Scientist: The target is small ribosomal subunit protein eS6 from Haloplanus: MADFKVVVSDPDTGRTEQFEVDGQDANRFLGRELGAEVDGGAVGLDGTTLELTGGSDDAGRPLRADVAGPSLKEVLLEGGVGFDPSRDGERKRVTVRGREISEAVAQINAKVVDGDAGFGADEADDEADADDE

The starting binder is: DRLFRLMLYRFAKREVDRRFESDVELEGITVDIFDLKKTIVAFMTIEATDDGIDYYVNLEITYDKKKKEFELIEMKVFKDKGLGDDN

Structure prediction before any mutation:
């Protein structure tokens, strides 16, 4: 039985919320791939559309959109984004999981691409930050 | 932004070293970044090596654009045993 932590970021409010998804709601993610859109009703955000952007499996291995299927694969990654600059251009062998969501996945990262998620609809919009000027 | 990514790496490295209480080698980094109105949220997945043992480390990090400060939201550490693969 699939059980996911789905982390949804809402670009309009700048907020992120976590959802624990299991049972029938989790089944809505199985077989979907990174880059796909999923109805936000799967996490209780009716009226929204989410884009799956990333995730990790139950042993902490990252999902990659450029690797097909749900299975593990060793890939060569070059240094770069968030990588030690002294290793720029260096390749490292890394085990990753393919882009297809399966029961092996533990966390799914998503963002709201359509609709109003209602995150912080009741929160103070911004602190007035007068000392920023 | 290349500078932001370098700063993110340094923050993550510091936090991982603190967690392991040693100078940990970070390998194979994958980052999923959400550039939001007031914050940047980064989900990092890292293959880390300490004393010859491989780990997978998952980080959730936020960056406050106004204060220009990083915050570690969550760190999960998994020892890489090779067991439990779906192969």
């Amino acid at each position: 039985m699939a059980d996911f932590k789905v982390v949804v970021s809402d670009p309009d409010t700048g907020r992120t919320e976590q959802f624990e998804v299991d049972g029938q709601d989790a089944n809505r993610f199985l077989g979907r791939e990174l880059g796909a859109e999923v109805d936000g009703g799967a996490v209780g955000l009716d009226g929204t559309t989410l884009e799956l952007t990333g995730g990790s499996d139950d042993a902490g291995r990252p999902l990659r959109a450029d690797v097909a299927g749900p299975s593990l694969k060793e890939v060569l990654l070059e240094g770069g984004v968030g990588f030690d600059p002294s290793r720029d251009g260096e390749r490292k062998r890394v085990t990753v999981r393919g882009r297809e969501i399966s029961e092996a996945v533990a966390q799914i990262n998503a963002k709201v691409v359509d609709g109003d998620a209602g995150f912080g609809a009741d929160e103070a919009d911004d602190e007035a930050d007068a000392d920023d000027e | 932004d290349r500078l932001f990514r370098l700063m993110l790496y340094r923050f993550a490295k510091r936090e991982v070293d603190r967690r392991f209480e040693s100078d940990v080698e970070l390998e194979g980094i994958t980052v999923d970044i959400f550039d939001l109105k007031k914050t940047i949220v980064a989900f990092m997945t890292i293959e880390a090596t300490d004393d010859g043992i491989d780990y997978y480390v998952n980080l959730e990090i936020t960056y406050d654009k106004k204060k220009k400060e990083f915050e570690l939201i969550e760190m999960k550490v998994f020892k890489d045993k090779g067991l439990g693969d779906d192969n």

Colleague: All structures and binding outcomes here are computed, not measured.

Scientist: Binder E47, on strand 2, only grazes target R93, V94 and T95. What does E47F do?

Colleague: Predicted binding is improved, so this becomes the parent sequence. F47 rests on target V94, and the pose shifts, bringing binder I29 against target P62 and V94. This greasy patch probably suits a ring better than an acid.

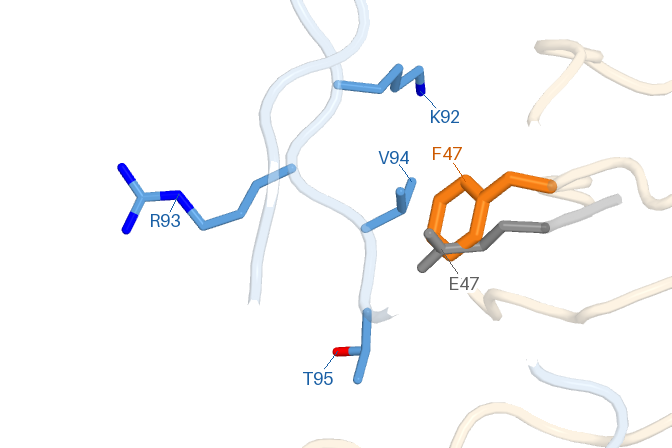
E47F near target K92, R93, V94 and T95, with the old side chain gray, the new one orange and target residues blue. The close-ups each come from a single predicted structure, whose polar contacts are dashed; the text counts only contacts that most of the models share.

Scientist: What about F47I, replacing that ring on target V94?

Colleague: Predicted binding is unchanged, so F47 stays. Isoleucine lies against target V94 and K92, suggesting that aromaticity is unnecessary.

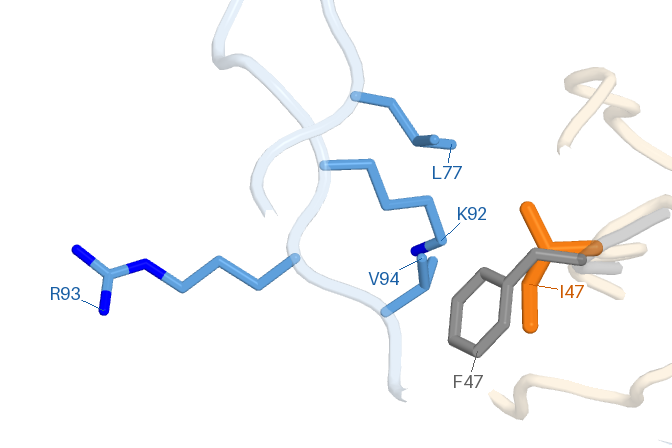
F47I near target L77, K92 and V94.

Scientist: Next are Y9F, F78M and K81W. Binder Y9 contacts target G82 and F83, F78 covers target D58, A59 and G60, and K81 has no lasting partner.

Colleague: Predicted affinity decreases. F9 adds target V81 and W81 finds nothing, while M78 loses target D58 and binder N58 stops packing against target G60. Poorer coverage of that turn may be responsible, though no mutation is isolated.

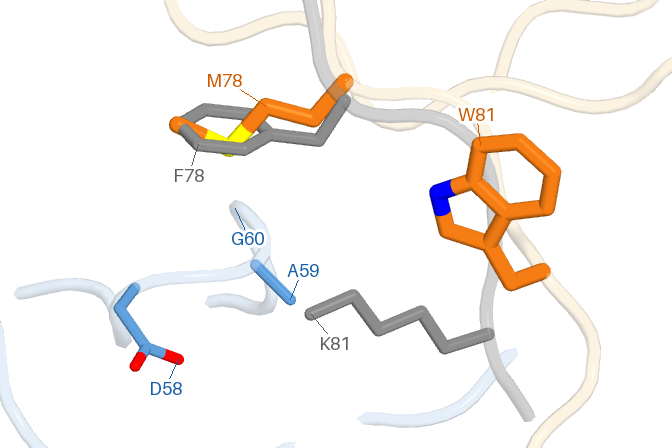
F78M and K81W, with target D58, A59 and G60.

Scientist: Binder L6, in helix 1, makes no stable contact in the parent sequence. How does L6Q fare?

Colleague: It is predicted to be neutral. Glutamine finds no partner either.

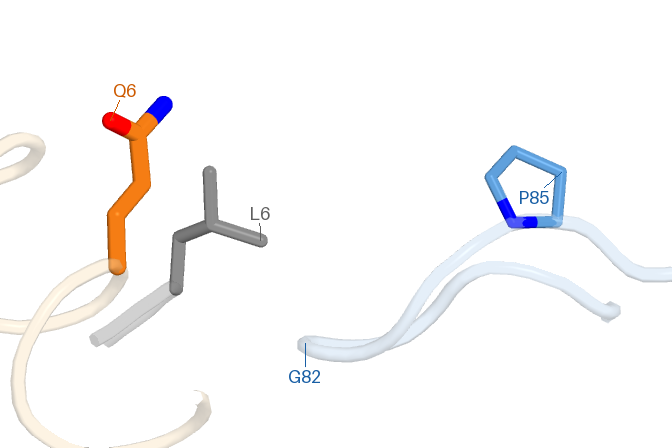
L6Q near target G82 and P85.

Scientist: And L6G, removing that unengaged side chain?

Colleague: Predicted binding is unchanged, and glycine also stays clear of the target. This position seems to contribute little, and L6 remains.

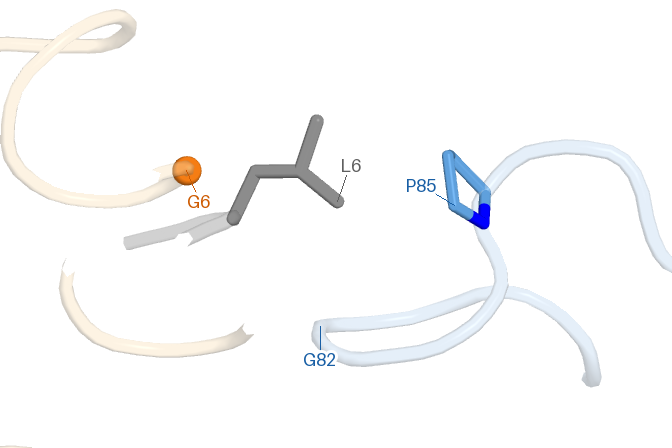
L6G near target G82 and P85.

Scientist: Binder loop residue L83 leans on target L72. What happens with L83T?

Colleague: Predicted affinity holds steady, and the parent sequence stays. Threonine loses that contact, which is presumably dispensable.

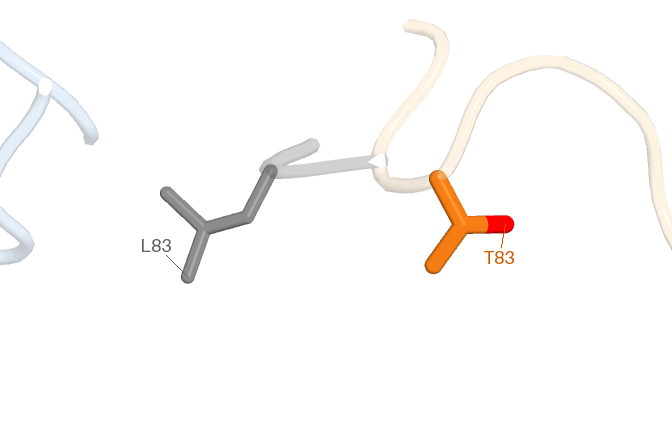
L83T, with the old binder overlaid on the new pose and no target residue near enough to draw.

Scientist: Consider E27Y, N58F and K66D. Binder E27 touches target L77, G79 and K92 and pairs with R87, close to the acidic D84. Binder N58 packs and hydrogen-bonds at target G60, while K66 is free.

Colleague: Predicted binding is weaker. Y27 keeps target L77 and K92 but loses the polar contacts, F58 merely brushes target Q107, and D66 stays free. A phenyl ring cannot replace asparagine's backbone hydrogen bond, which is one plausible cause.

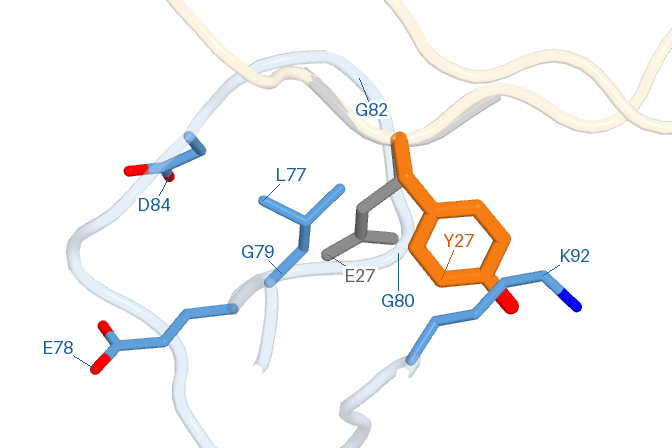
E27Y near target L77, G79, D84 and K92.

Scientist: What about L26T with T45V? Binder L26 skims target D84, and T45 sits against target P62.

Colleague: Predicted affinity increases, and both carry forward. T26 has no steady partner, while V45 stays on target P62. Replacing a hydroxyl with a methyl may suit the proline ring, but either mutation could be responsible.

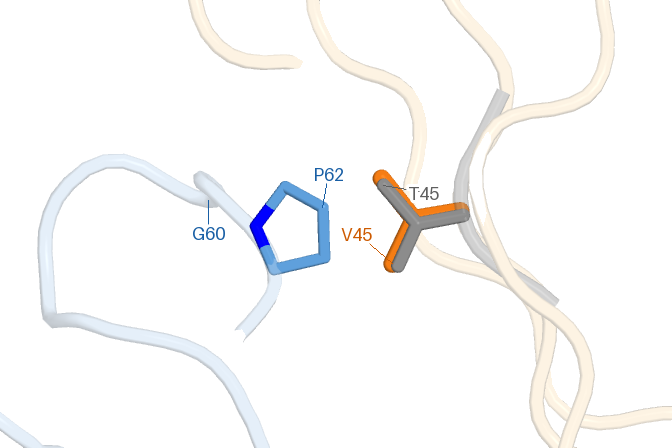
T45V near target G60 and P62.

Scientist: Now E27D, F34H and G84Q. Here binder E27 lies against target L77, S86 and K92, F34 against target S9, A110 and K111, and G84 against nothing.

Colleague: Predicted binding is stronger, giving a new parent sequence. D27 forms a salt bridge with target R87, H34 hydrogen-bonds to target S9 and T53, and Q84 brushes target R61 and L72. Histidine plausibly suits those hydroxyls better than phenylalanine, though the credit cannot be divided.

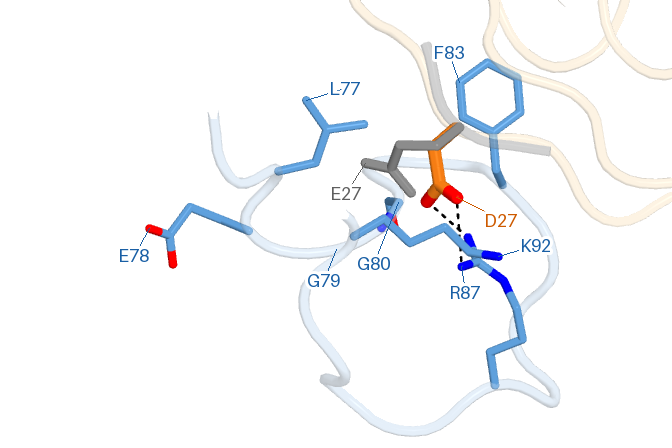
E27D near target L77, R87 and K92.

Scientist: And L6V with N58Q? Binder L6 now grazes target G82, while N58 hydrogen-bonds to target S56 and G60 and nestles against that glycine.

Colleague: The pair is expected to hurt. V6 reaches target F83, and Q58 keeps the hydrogen bonds but loses the packing. Since position 6 tolerates other mutations, the longer amide is the likelier cause.

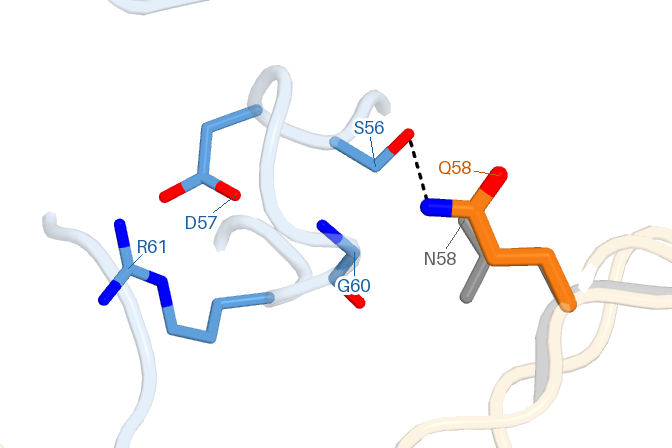
N58Q near target S56, G60 and R61.

Scientist: Binder D32 hydrogen-bonds to target T53, and binder E74 pairs with target K5. What do D32N and E74Q do?

Colleague: They are predicted to be neutral and are not kept. N32 has only glancing contacts, while Q74 hydrogen-bonds to target K5. Neither charge appears essential.

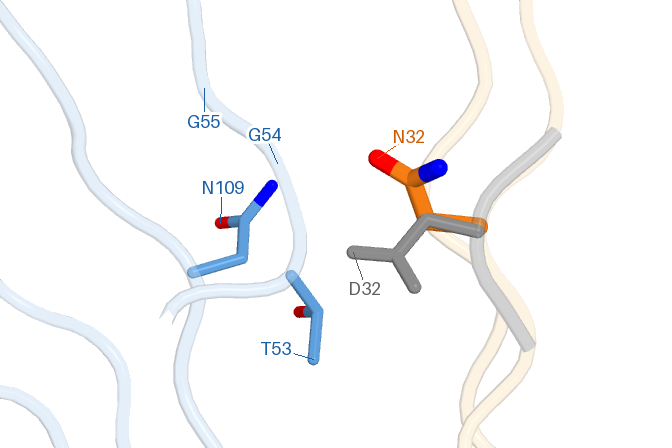
D32N near target T53, G54, G55 and N109.

Scientist: How about K13R with D27A? Binder K13 has no partner, while D27 bridges to target R87 and touches K92.

Colleague: Predicted binding is unchanged, as is the parent sequence. R13 stays free, and both A27 and binder E25 lack the former bridges to target R87, suggesting these add little.

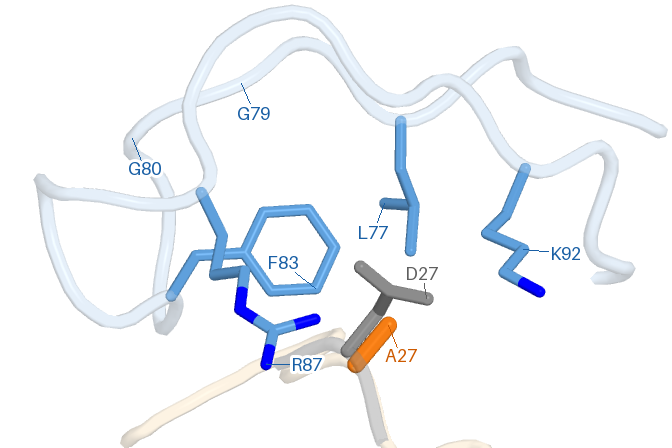
D27A near target L77, F83, R87 and K92.

Scientist: Take Y56T and F78V. Binder Y56 spans target G60, R61 and T95, hydrogen-bonding to the T95 backbone, and F78 covers target D58 to G60.

Colleague: Predicted binding is sharply reduced. No reliable pose emerges, so new contacts cannot be read. Shrinking both rings together may leave the target turn too bare.

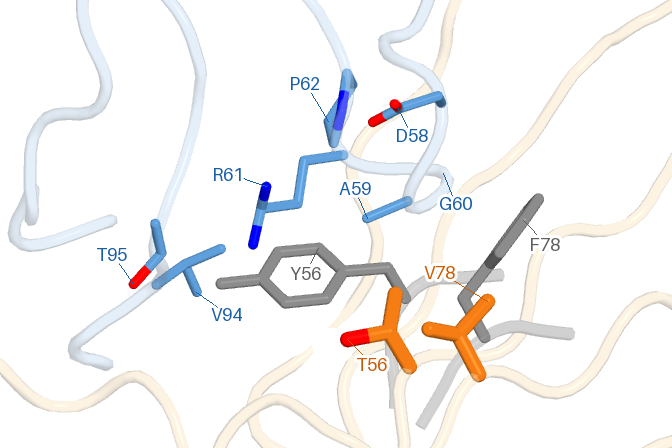
Y56T and F78V near target D58 to P62, V94 and T95.

Scientist: What does D27P do, replacing the strand 1 aspartate that meets target R87 and K92?

Colleague: It is predicted to be deleterious. P27 still touches target K92, but binder E25 loses its salt bridges and I29 leaves target P62. Because alanine is tolerated, proline's rigid backbone probably matters more than the missing charge.

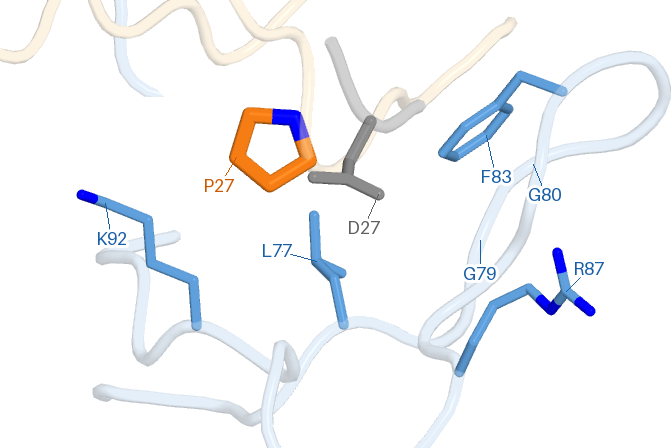
D27P near target F83, R87 and K92.

Scientist: Next come T26H, K38G and E60D. Binder T26 now hydrogen-bonds through its backbone to target R87, K38 is free, and E60 skims target V7 and T16.

Colleague: Predicted affinity decreases greatly, and the pose shifts. H26 loses its contact, as does binder Y9 with target F83, and G38 grazes target G14. D60 gains polar contacts with target K5, Q18 and Q107, so new bonds alone are no guarantee. The contacts do not identify the cause.

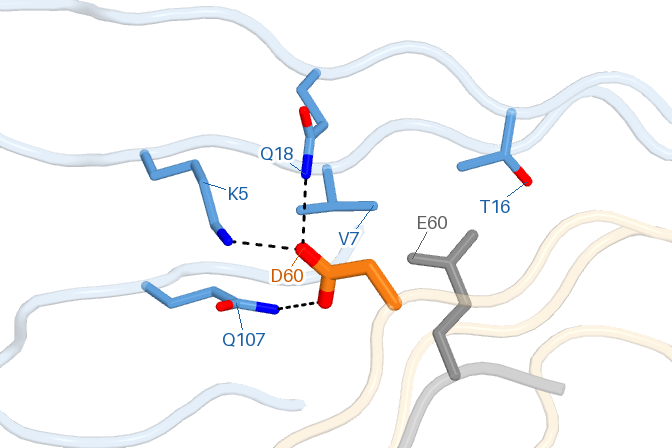
E60D near target K5, V7, T16, Q18 and Q107.

Scientist: And T26V, K37R and F47R? Binder T26 and K37 make backbone hydrogen bonds to target R87 and P11 respectively, and F47 contacts target K92 and V94.

Colleague: Predicted binding is about the same, so none is retained. V26 keeps its bond and adds target F83, while R37 engages target D12. R47 still packs against target V94, perhaps using its long hydrocarbon stem.

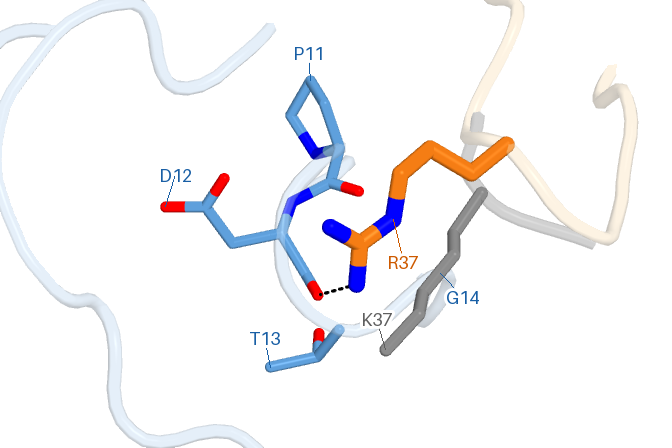
K37R near target P11, D12, T13 and G14.

Scientist: What about D27W with V45T? Binder D27 meets target R87 and K92, and V45 rests on target P62.

Colleague: Predicted affinity is unchanged, and the parent sequence stands. W27 spreads over target L77 to G79, R87 and E90 to K92, while T45 keeps target P62. The broader contact brings no net gain, though the mutations might offset each other.

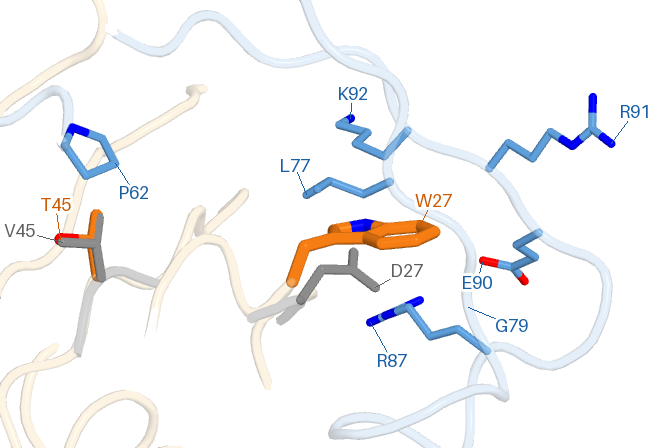
D27W and V45T near target P62, L77, R87 and K92.

Scientist: Consider Y56N and E60M. Binder Y56 contacts target G60, R61 and T95, and E60 only brushes target V7 and T16.

Colleague: Predicted binding is improved, and both are kept. N56 hydrogen-bonds to the target A59 backbone and stays against G60. M60 packs onto target V7 and T16, and binder F47 gains target P62 and L77. An amide may suit the exposed backbone, and methionine the nonpolar surface, but neither is tested alone.

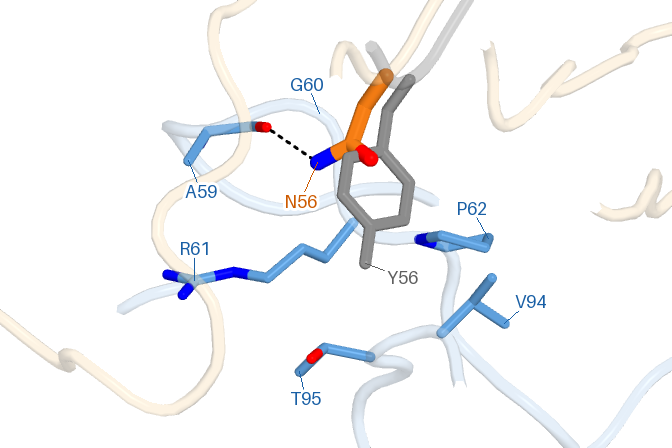
Y56N near target A59, G60, R61 and T95.

Scientist: Which design is best overall?

Colleague: That one, with a confidently modelled interface and far stronger predicted binding than the start. It carries L26T, E27D, F34H, T45V, E47F, Y56N, E60M and G84Q: DRLFRLMLYRFAKREVDRRFESDVETDGITVDIHDLKKTIVAFMVIFATDDGIDYNVNLMITYDKKKKEFELIEMKVFKDKGLQDDN

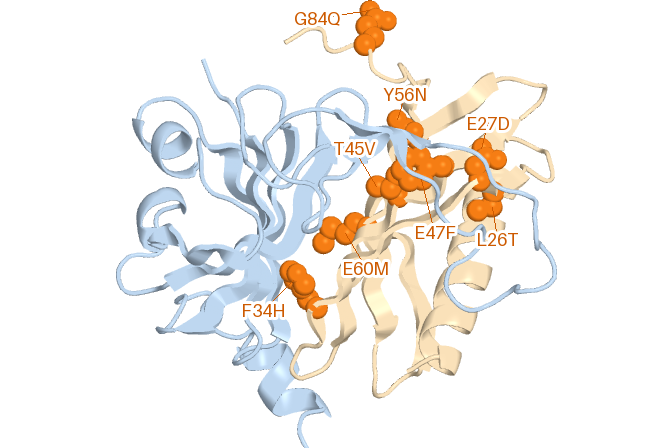
The final complex, with the target pale blue, the binder pale orange and side chains changed from the start as orange spheres.

Scientist: So what does this target want from a binder?

Colleague: The predictions favor nonpolar packing on two target patches. Binder V45 and F47 cover the one formed by P62, L77 and V94, while binder F43 and M60 meet the one around V7. Position 47 has the clearest evidence, with phenylalanine or isoleucine preferred to glutamate.

At the target's S56 to G60 turn, the favored design has short amides at binder positions 56 and 58, with F78 alongside. Binder H34 supplies hydrogen bonds to target S9 and T53. These preferences come from combined mutations and are less certain. Binder positions 6 and 83 look tolerant, and individual salt bridges seem optional.

The predictions argue against proline at binder position 27 and, more tentatively, against enlarging N58, replacing F78, or combining T26H, K38G and E60D.